# Changing a nanobody against an ethanolamine utilization protein

The target, an ethanolamine utilization protein from Desulfoluna: MDVEALVKAIAAEVLKQVGEESEAPRVFIIGEKTCPKCRAAEKQLGKGHTFLYPDEDPGPGETLRRIVPYLSIRHMADMAAGRADGPLMEKVLAALLAGQPVEVVEYEYKRYADTAPEGLMRLFEGQEAALASFGLSPMDTTKRDTIRIRKPLVTEADVAGAGEQGATELRLPADAQVTPLAVESARDLGITLTRG

The starting nanobody binder, numbered sequentially like the target: QVQLQQSGGGLVQAGGSLRLSCAASGRTSSVYNMGWFRQAPGKEREFVGGILRGRDTATYADSVRGRFTISRDDAKATVYLQMNSLKPEDTAVYYCATSSVYILSRNLAEYDIWGQGTQVTVSS

The two are predicted to dock like this:
Amino acid sequence: MDVEALVKAIAAEVLKQVGEESEAPRVFIIGEKTCPKCRAAEKQLGKGHTFLYPDEDPGPGETLRRIVPYLSIRHMADMAAGRADGPLMEKVLAALLAGQPVEVVEYEYKRYADTAPEGLMRLFEGQEAALASFGLSPMDTTKRDTIRIRKPLVTEADVAGAGEQGATELRLPADAQVTPLAVESARDLGITLTRG
Amino acid sequence: QVQLQQSGGGLVQAGGSLRLSCAASGRTSSVYNMGWFRQAPGKEREFVGGILRGRDTATYADSVRGRFTISRDDAKATVYLQMNSLKPEDTAVYYCATSSVYILSRNLAEYDIWGQGTQVTVSS
Repeated sequence: MDVEALVKAIAAEVLKQVGEESEAPRVFIIGEKTCPKCRAAEKQLGKGHTFLYPDEDPGPGETLRRIVPYLSIRHMADMAAGRADGPLMEKVLAALLAGQPVEVVEYEYKRYADTAPEGLMRLFEGQEAALASFGLSPMDTTKRDTIRIRKPLVTEADVAGAGEQGATELRLPADAQVTPLAVESARDLGITLTRG
Repeated sequence: QVQLQQSGGGLVQAGGSLRLSCAASGRTSSVYNMGWFRQAPGKEREFVGGILRGRDTATYADSVRGRFTISRDDAKATVYLQMNSLKPEDTAVYYCATSSVYILSRNLAEYDIWGQGTQVTVSS
């Protein structure tokens, strides 16, 4: 009996089960894991997600969403000017430069809507609009059943993966090619394919 | 060939509701999808939502999700757009459209056949 081979087989099975448990939709939370705003963001997104944080090994698989739980007035101003101050904002800017959308759960400035001068509120609103044009926009809680793919070719495996994550819609690039088997798989699984 | 006939629409106060219909005629067996679009004055036509043939669930633009509901009656080859909690910014001409592909698209260029349009006006 080869004890070493047995130990390796057990380790492989454990790693496979950990991987299977982490196959839920992967959401990157740009914040510190212990932060209450991060926990609030997890609760708002709901069950059925694998949440990843900057200091963790991301493991295999693509990250589907990137979330900033709280965007301070200072960081919003910096980012609107194309600047990133600190490691968390550097990760936000890097994602935007890579063409990856990032979503904001809470903007600090909105807490002052009833007290701040109109001119200052217009400044903040302009900064938020600029960020939206960069791909950093308010979190859309109505999209959590939707998975987005940035692949130029969409196969039945992609559709099956979306189905395993509980998605009812798979958003594709406007110019994506979709195989006939992927269309059939989406129809069979009740997943709507949407280009654009 | 397929033809789309729209009905419904009109004037409603903010917070009100309207139901639009889009009935397909002709070779309706080739109607695989139905998209809804709208065009406000001076704006580009934009996607509102859509549904695939034989599907109970629809896809919606973010601006209308939770307020609008798309449903279908396959026996009548008709798709409905139920609009609730209407806002003045929902004022537009609404269009239905279809293509021969079992894929929805937010890009209006991918739709071959369009309805005639139905005016919806939401007063404040």

All structures and binding outcomes here were computed, not measured.

## 1. L104R and S105T

The first mutant changed two neighbors in the binder's CDR3 loop, which had no reliable contacts because the starting design could not be placed confidently. Think of the pair as a predicted downgrade to binding. Placement remained uncertain, leaving no structural explanation.

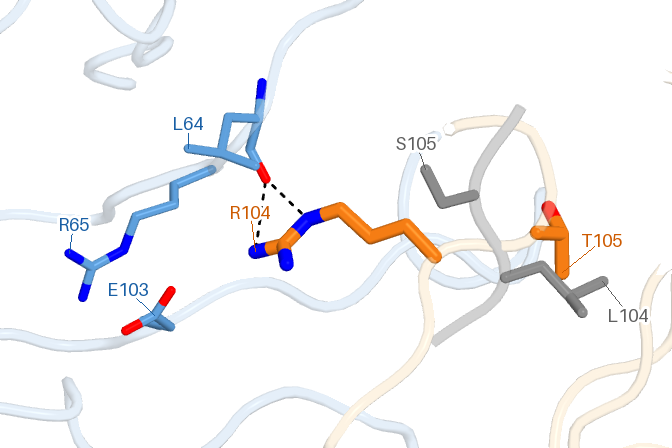
L104R and S105T near target L64, R65 and E103, with old side chains gray, new ones orange and target residues blue. In every panel, a dashed line is a polar contact in that particular model; only those that persist from model to model count as bonds in the text.

## 2. R55E and R106K

Next came two arginines in the still unplaced binder, in CDR2 and CDR3 respectively. Against the target, this mutant was predicted to perform on par with the incumbent. It had no dependable pose either, and the starting design stayed.

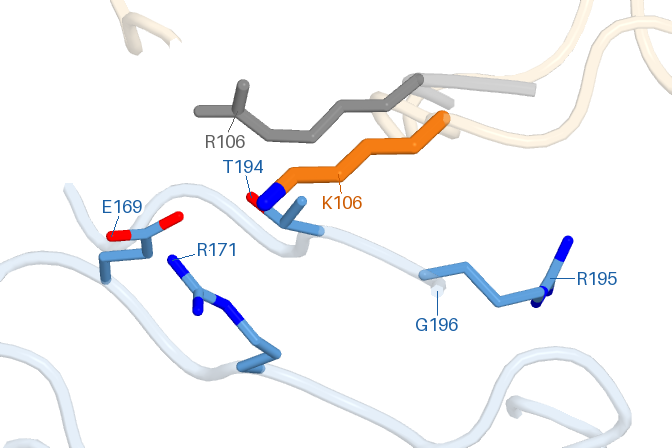
R106K with target E169, R171 and T194 to G196.

## 3. Y102D

This change replaced a CDR3 tyrosine, also without established contacts, with a small acidic residue. Computationally, the mutant bound far better and became the incumbent. D102 rested against V183 on a target helix and formed a salt bridge with nearby R187. That charge pairing plausibly helped anchor the loop.

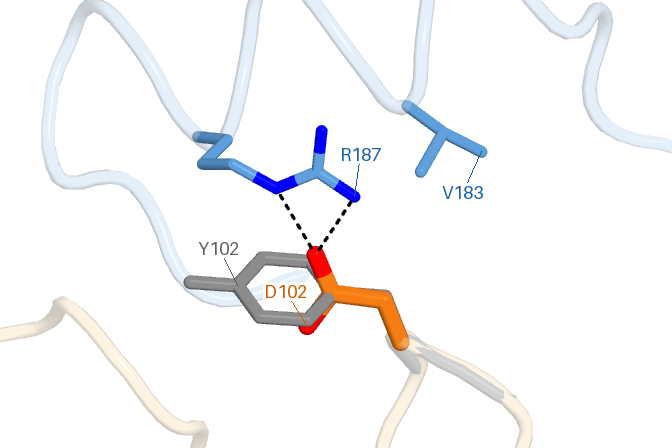
Y102D with target V183 and R187.

## 4. R55L and D102W

Binder R55 lay against target R187, G190 and I191, hydrogen bonding to the I191 backbone, while D102 held its salt bridge. What these changes did, basically, was boost predicted binding, making a new incumbent.

L55 settled against target G190 and T192, and W102 spread across V183, A186, R187 and L193, although binder L104 left target T192. Broader nonpolar contact and relief from having two arginines close together may both have helped.

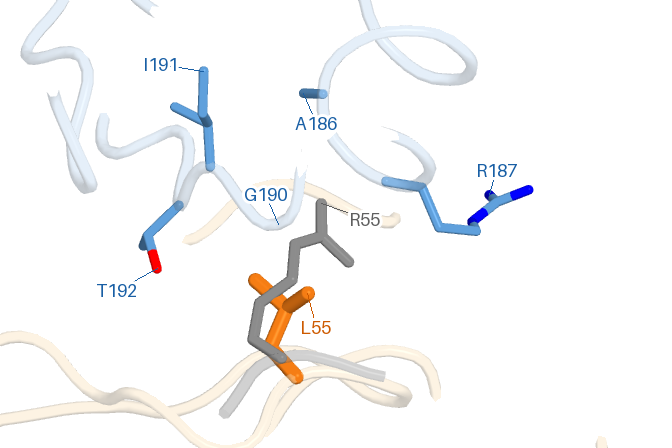
R55L with target A186, R187 and G190 to T192.

## 5. R106I and N107F

In CDR3, R106 touched target T194 and the similarly charged R171, and shared a backbone hydrogen bond with R195. Its neighbor N107 had no lasting contact. Within the binder, these changes left predicted affinity about the same, and neither was kept.

I106 retained the backbone bond and met target G196, while F107 reached A174, R195 and G196. Binder I103 lost touch with target R195, so gains and losses may have canceled.

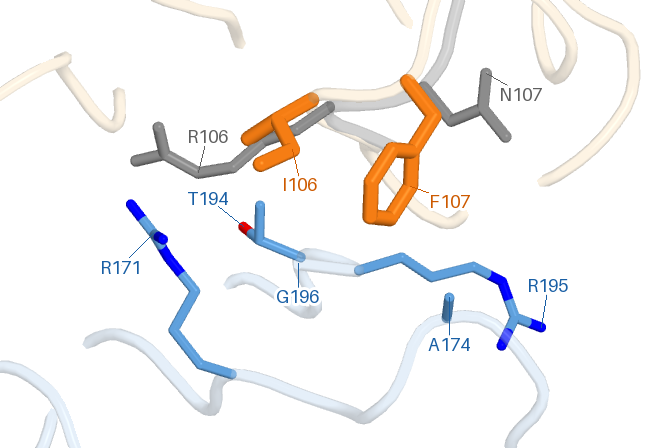
R106I and N107F with target R171, A174 and T194 to G196.

## 6. S105P

The binder's S105 only grazed target R195. Think of S105P as a large predicted downgrade to binding. Proline grazed the same residue, but contacts shifted elsewhere: binder W102 lost target A186, while T59 and I103 gained target T194, and L104 gained T192. Proline restricts the backbone, so it may have strained a stretch that hydrogen bonded to the target on either side.

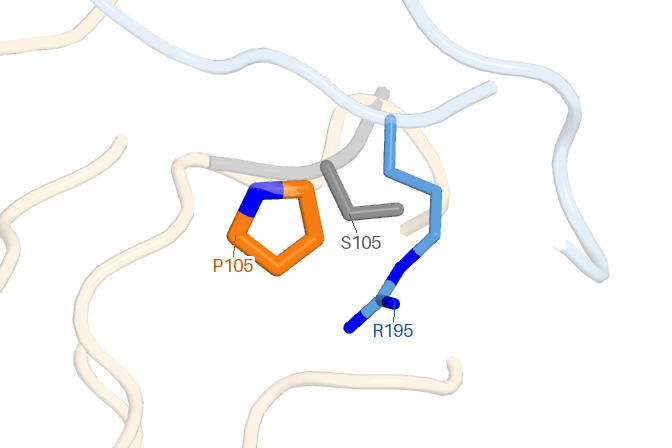
S105P with target R195.

## 7. T57A and E110Y

T57 in CDR2 brushed target G190 and T192, and E110 in CDR3 formed a salt bridge with target R195. Against the target, the mutant was predicted to match the incumbent, which stayed.

A57 met target R144 and Y110 leaned on R195. Binder Y60, R65 and G66 picked up target T142, while R106 lost target T194. The new contacts perhaps offset the missing salt bridge.

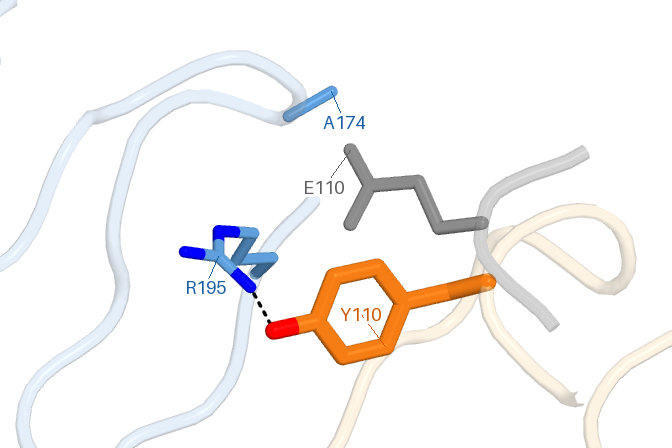
E110Y with target A174 and R195.

## 8. R106I

This mutant changed only R106, which lay against target R171 and T194. Computationally, it bound comparably to the incumbent and was not adopted. I106 touched target G196 and kept the backbone bond to R195, suggesting that the main chain mattered more here than the side chain.

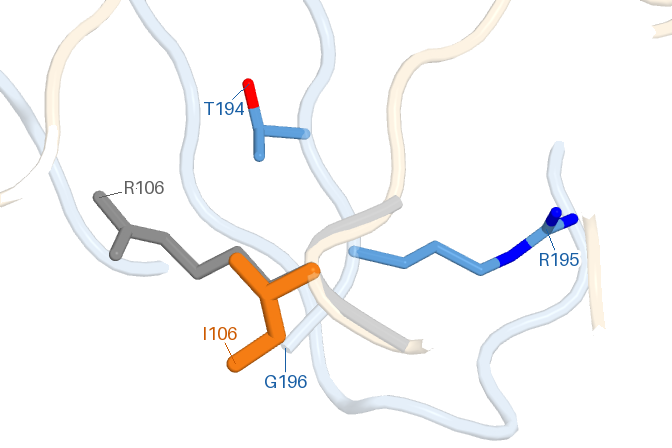
R106I with target T194, R195 and G196.

## 9. L55G and W102Y

Binder L55 covered target G190 and T192, while W102 covered V183, A186, R187 and L193. What this pair did, basically, was sharply reduce predicted binding. No reliable pose remained. Both changes shrank nonpolar contact surfaces, but this mutant could not separate their effects.

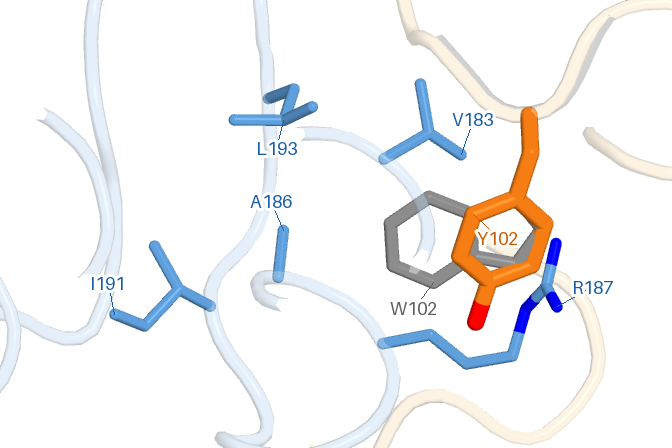
W102Y, overlaid on the incumbent's pose, with target V183, A186, R187 and L193.

## 10. L55G

Here the leucine over target G190 and T192 became glycine on its own. Within the binder, this change greatly decreased predicted affinity, and the pose became uncertain. Lost packing or a floppier CDR2 could explain it. L55G was therefore enough to account for the previous result, leaving the effect of W102Y unresolved.

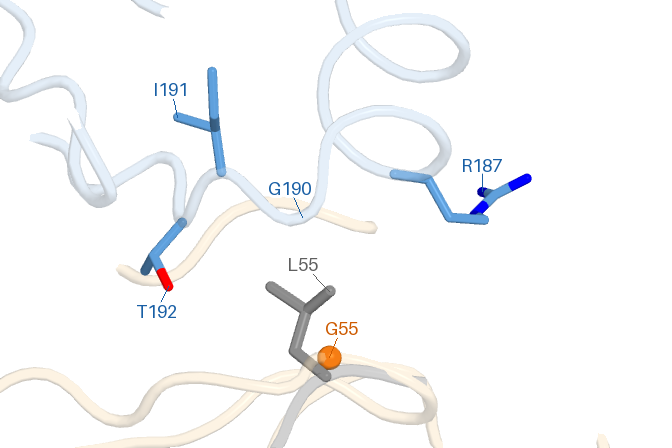
L55G, overlaid on the incumbent's pose, with target R187 and G190 to T192.

## 11. T59Y

T59 in CDR2 hydrogen bonded to target E169 and packed against T192, both on strands. Think of T59Y as a major downgrade to predicted binding.

The tyrosine hydrogen bonded to target E169 and R171 and touched T194, but the binder shifted. Despite some new CDR3 contacts, I103 lost target V178, L104 lost its packing on T194, and R106 left R171. The larger ring probably displaced a better fit.

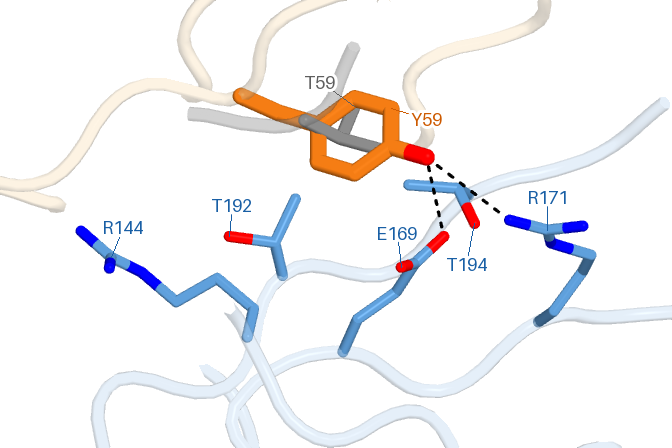
T59Y with target E169, R171, T192 and T194.

## 12. L55T

This change put a shorter, more polar residue in place of the leucine touching target G190 and T192. Against the target, the mutant was predicted to perform far worse than the incumbent, and it could not be placed reliably. Like glycine, threonine may have lacked the reach to cover this patch.

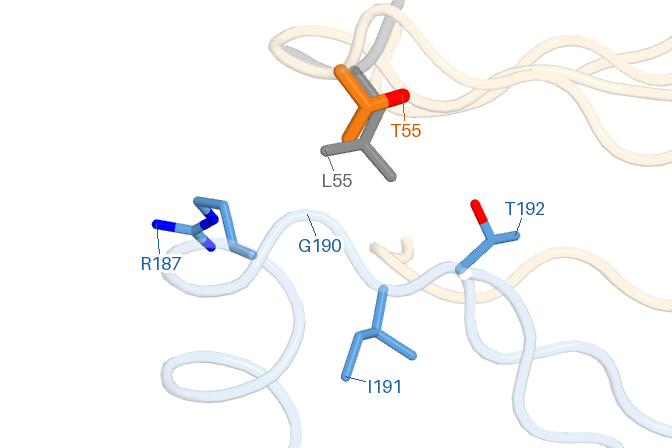
L55T with target R187 and G190 to T192.

## 13. W102R

The binder's tryptophan spanned the target helix and L193. Computationally, the mutant carrying W102R bound much less favorably than the incumbent. Of those packing partners, R102 kept only V183, and it sat close to target R187 in a shifted pose. Charge repulsion was a likely contributor, consistent with the earlier predicted gain from aspartate here.

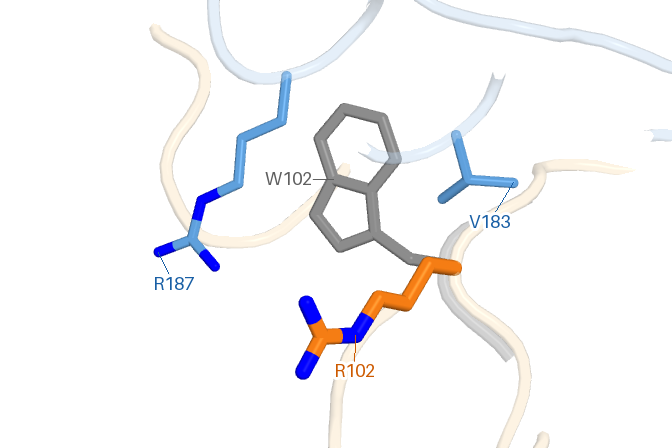
W102R with target V183 and R187.

## 14. L52K, L55Y, W102Y and I103D

In CDR2, L52 touched target T192 beside L55. In CDR3, W102 lay on the target helix and I103 nestled against target V178, L193 and R195. What these changes did, basically, was cut predicted binding steeply, leaving no trustworthy pose. Putting charges into nonpolar contacts may have been costly, but no single change could be blamed.

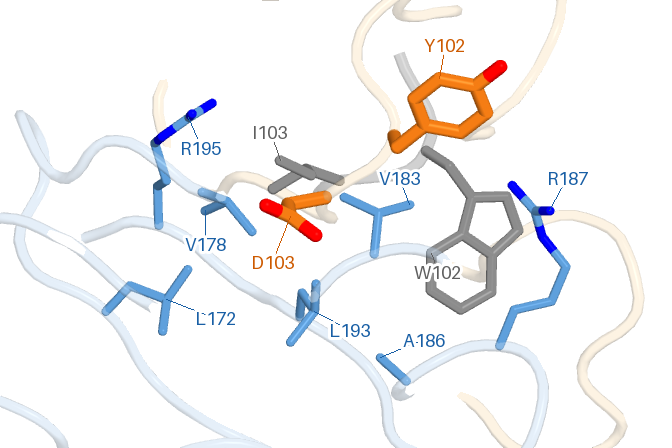
W102Y and I103D, overlaid on the incumbent's pose, with target V178, V183, R187 and L193.

## 15. T59G and I103D

Binder T59 supplied the hydrogen bond to target E169, and I103 the packing against V178, L193 and R195. Within the binder, these changes lowered expected affinity drastically, and placement became unreliable. Glycine could not make that side-chain bond, and aspartate probably suited the greasy patch poorly. Either could have been responsible.

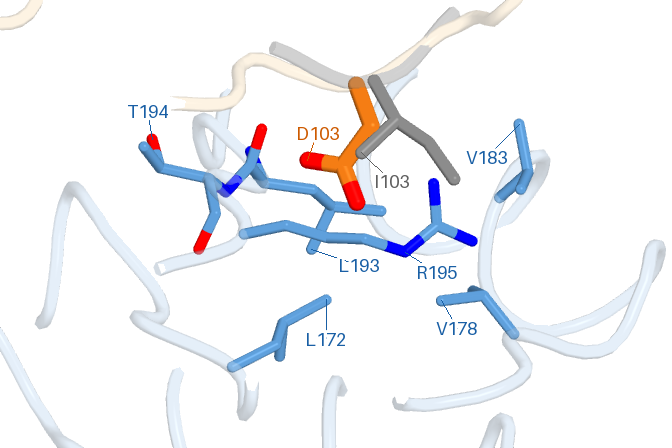
I103D, overlaid on the incumbent's pose, with target L172, V178, L193 and R195.

## 16. L55R and A58Y

This mutant restored arginine at the contact with target G190 and T192, and enlarged CDR2's A58, whose backbone hydrogen bonded to target R144. Think of the pair as a severe predicted downgrade. No confident placement emerged. Renewed repulsion from target R187 was possible, but R55 had allowed a pose alongside D102, so the tyrosine's bulk may also have mattered.

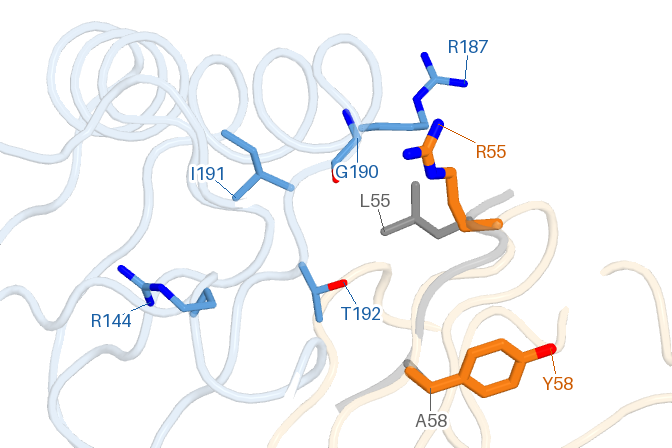
L55R and A58Y with target R144, R187 and G190 to T192.

## 17. A58K

Now the alanine bonded to target R144 was changed alone. Against the target, this mutant was predicted to fare far worse than the incumbent, with no dependable pose. Lysine may have crowded the site, as tyrosine might have, or repelled the target's arginine.

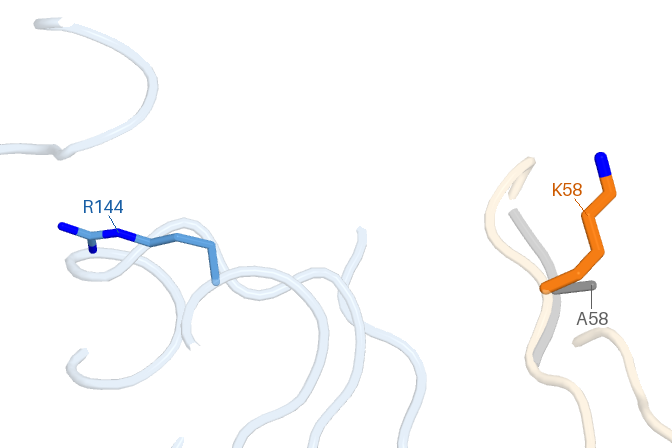
A58K with target R144.

## 18. Y32Q, T57S, L104M and N107F

Y32 in CDR1 and N107 had no stable target contacts, and T57 skimmed target G190 and T192. Binder L104 touched target T194 and made backbone hydrogen bonds with L193 and R195. Computationally, this mutant bound better than the incumbent and replaced it.

M104 kept those contacts and added target T192, while F107 covered A174, R195 and G196. Q32 and S57 touched the target only lightly. Extra CDR3 packing may have helped, but no change was isolated, and N107F had brought no predicted gain alongside R106I.

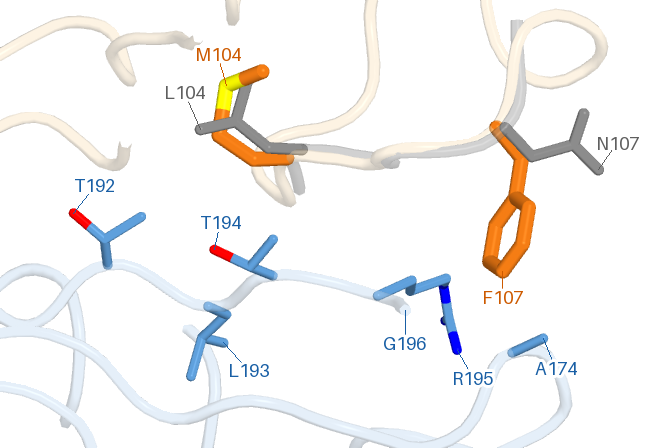
L104M and N107F with target A174 and T192 to G196.

## The resulting design

The best design carried Y32Q, R55L, T57S, Y102W, L104M and N107F. It had a confidently modelled interface and was predicted to bind far better than the start.

Its sequence: QVQLQQSGGGLVQAGGSLRLSCAASGRTSSVQNMGWFRQAPGKEREFVGGILRGLDSATYADSVRGRFTISRDDAKATVYLQMNSLKPEDTAVYYCATSSVWIMSRFLAEYDIWGQGTQVTVSS

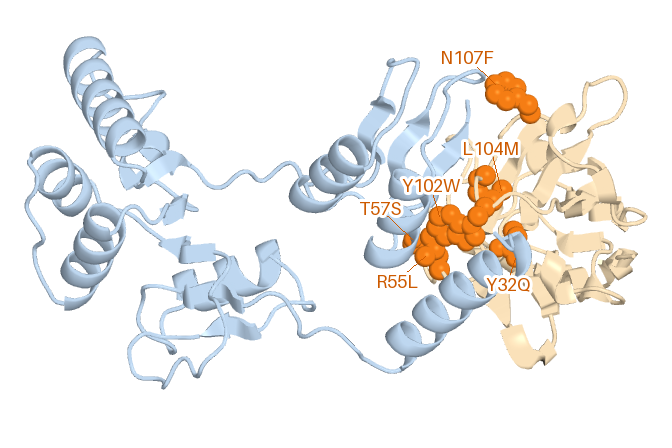
The whole complex, with the target pale blue, the binder pale orange and changed side chains as orange spheres.

## What this target wants

The predictions favored a CDR3 running along the target's L193 to R195 strand, with backbone hydrogen bonds from binder positions 104 and 106. Around it, they favored tryptophan at 102 against the target's V183 to R187 helix, isoleucine at 103 against V178 and L193, and a nonpolar side chain such as methionine at 104. Position 106 accepted arginine or isoleucine, and phenylalanine at 107 added contact of uncertain value.

In CDR2, the favored binder had leucines at 52 and 55 over target T192, a small alanine at 58, and threonine at 59 bonding to target E169.

The predictions argued against glycine or threonine at binder position 55, lysine at 58, tyrosine at 59, arginine at 102 and proline at 105. Charges at 52 and 103 also looked unfavorable, though they were only tried alongside other changes.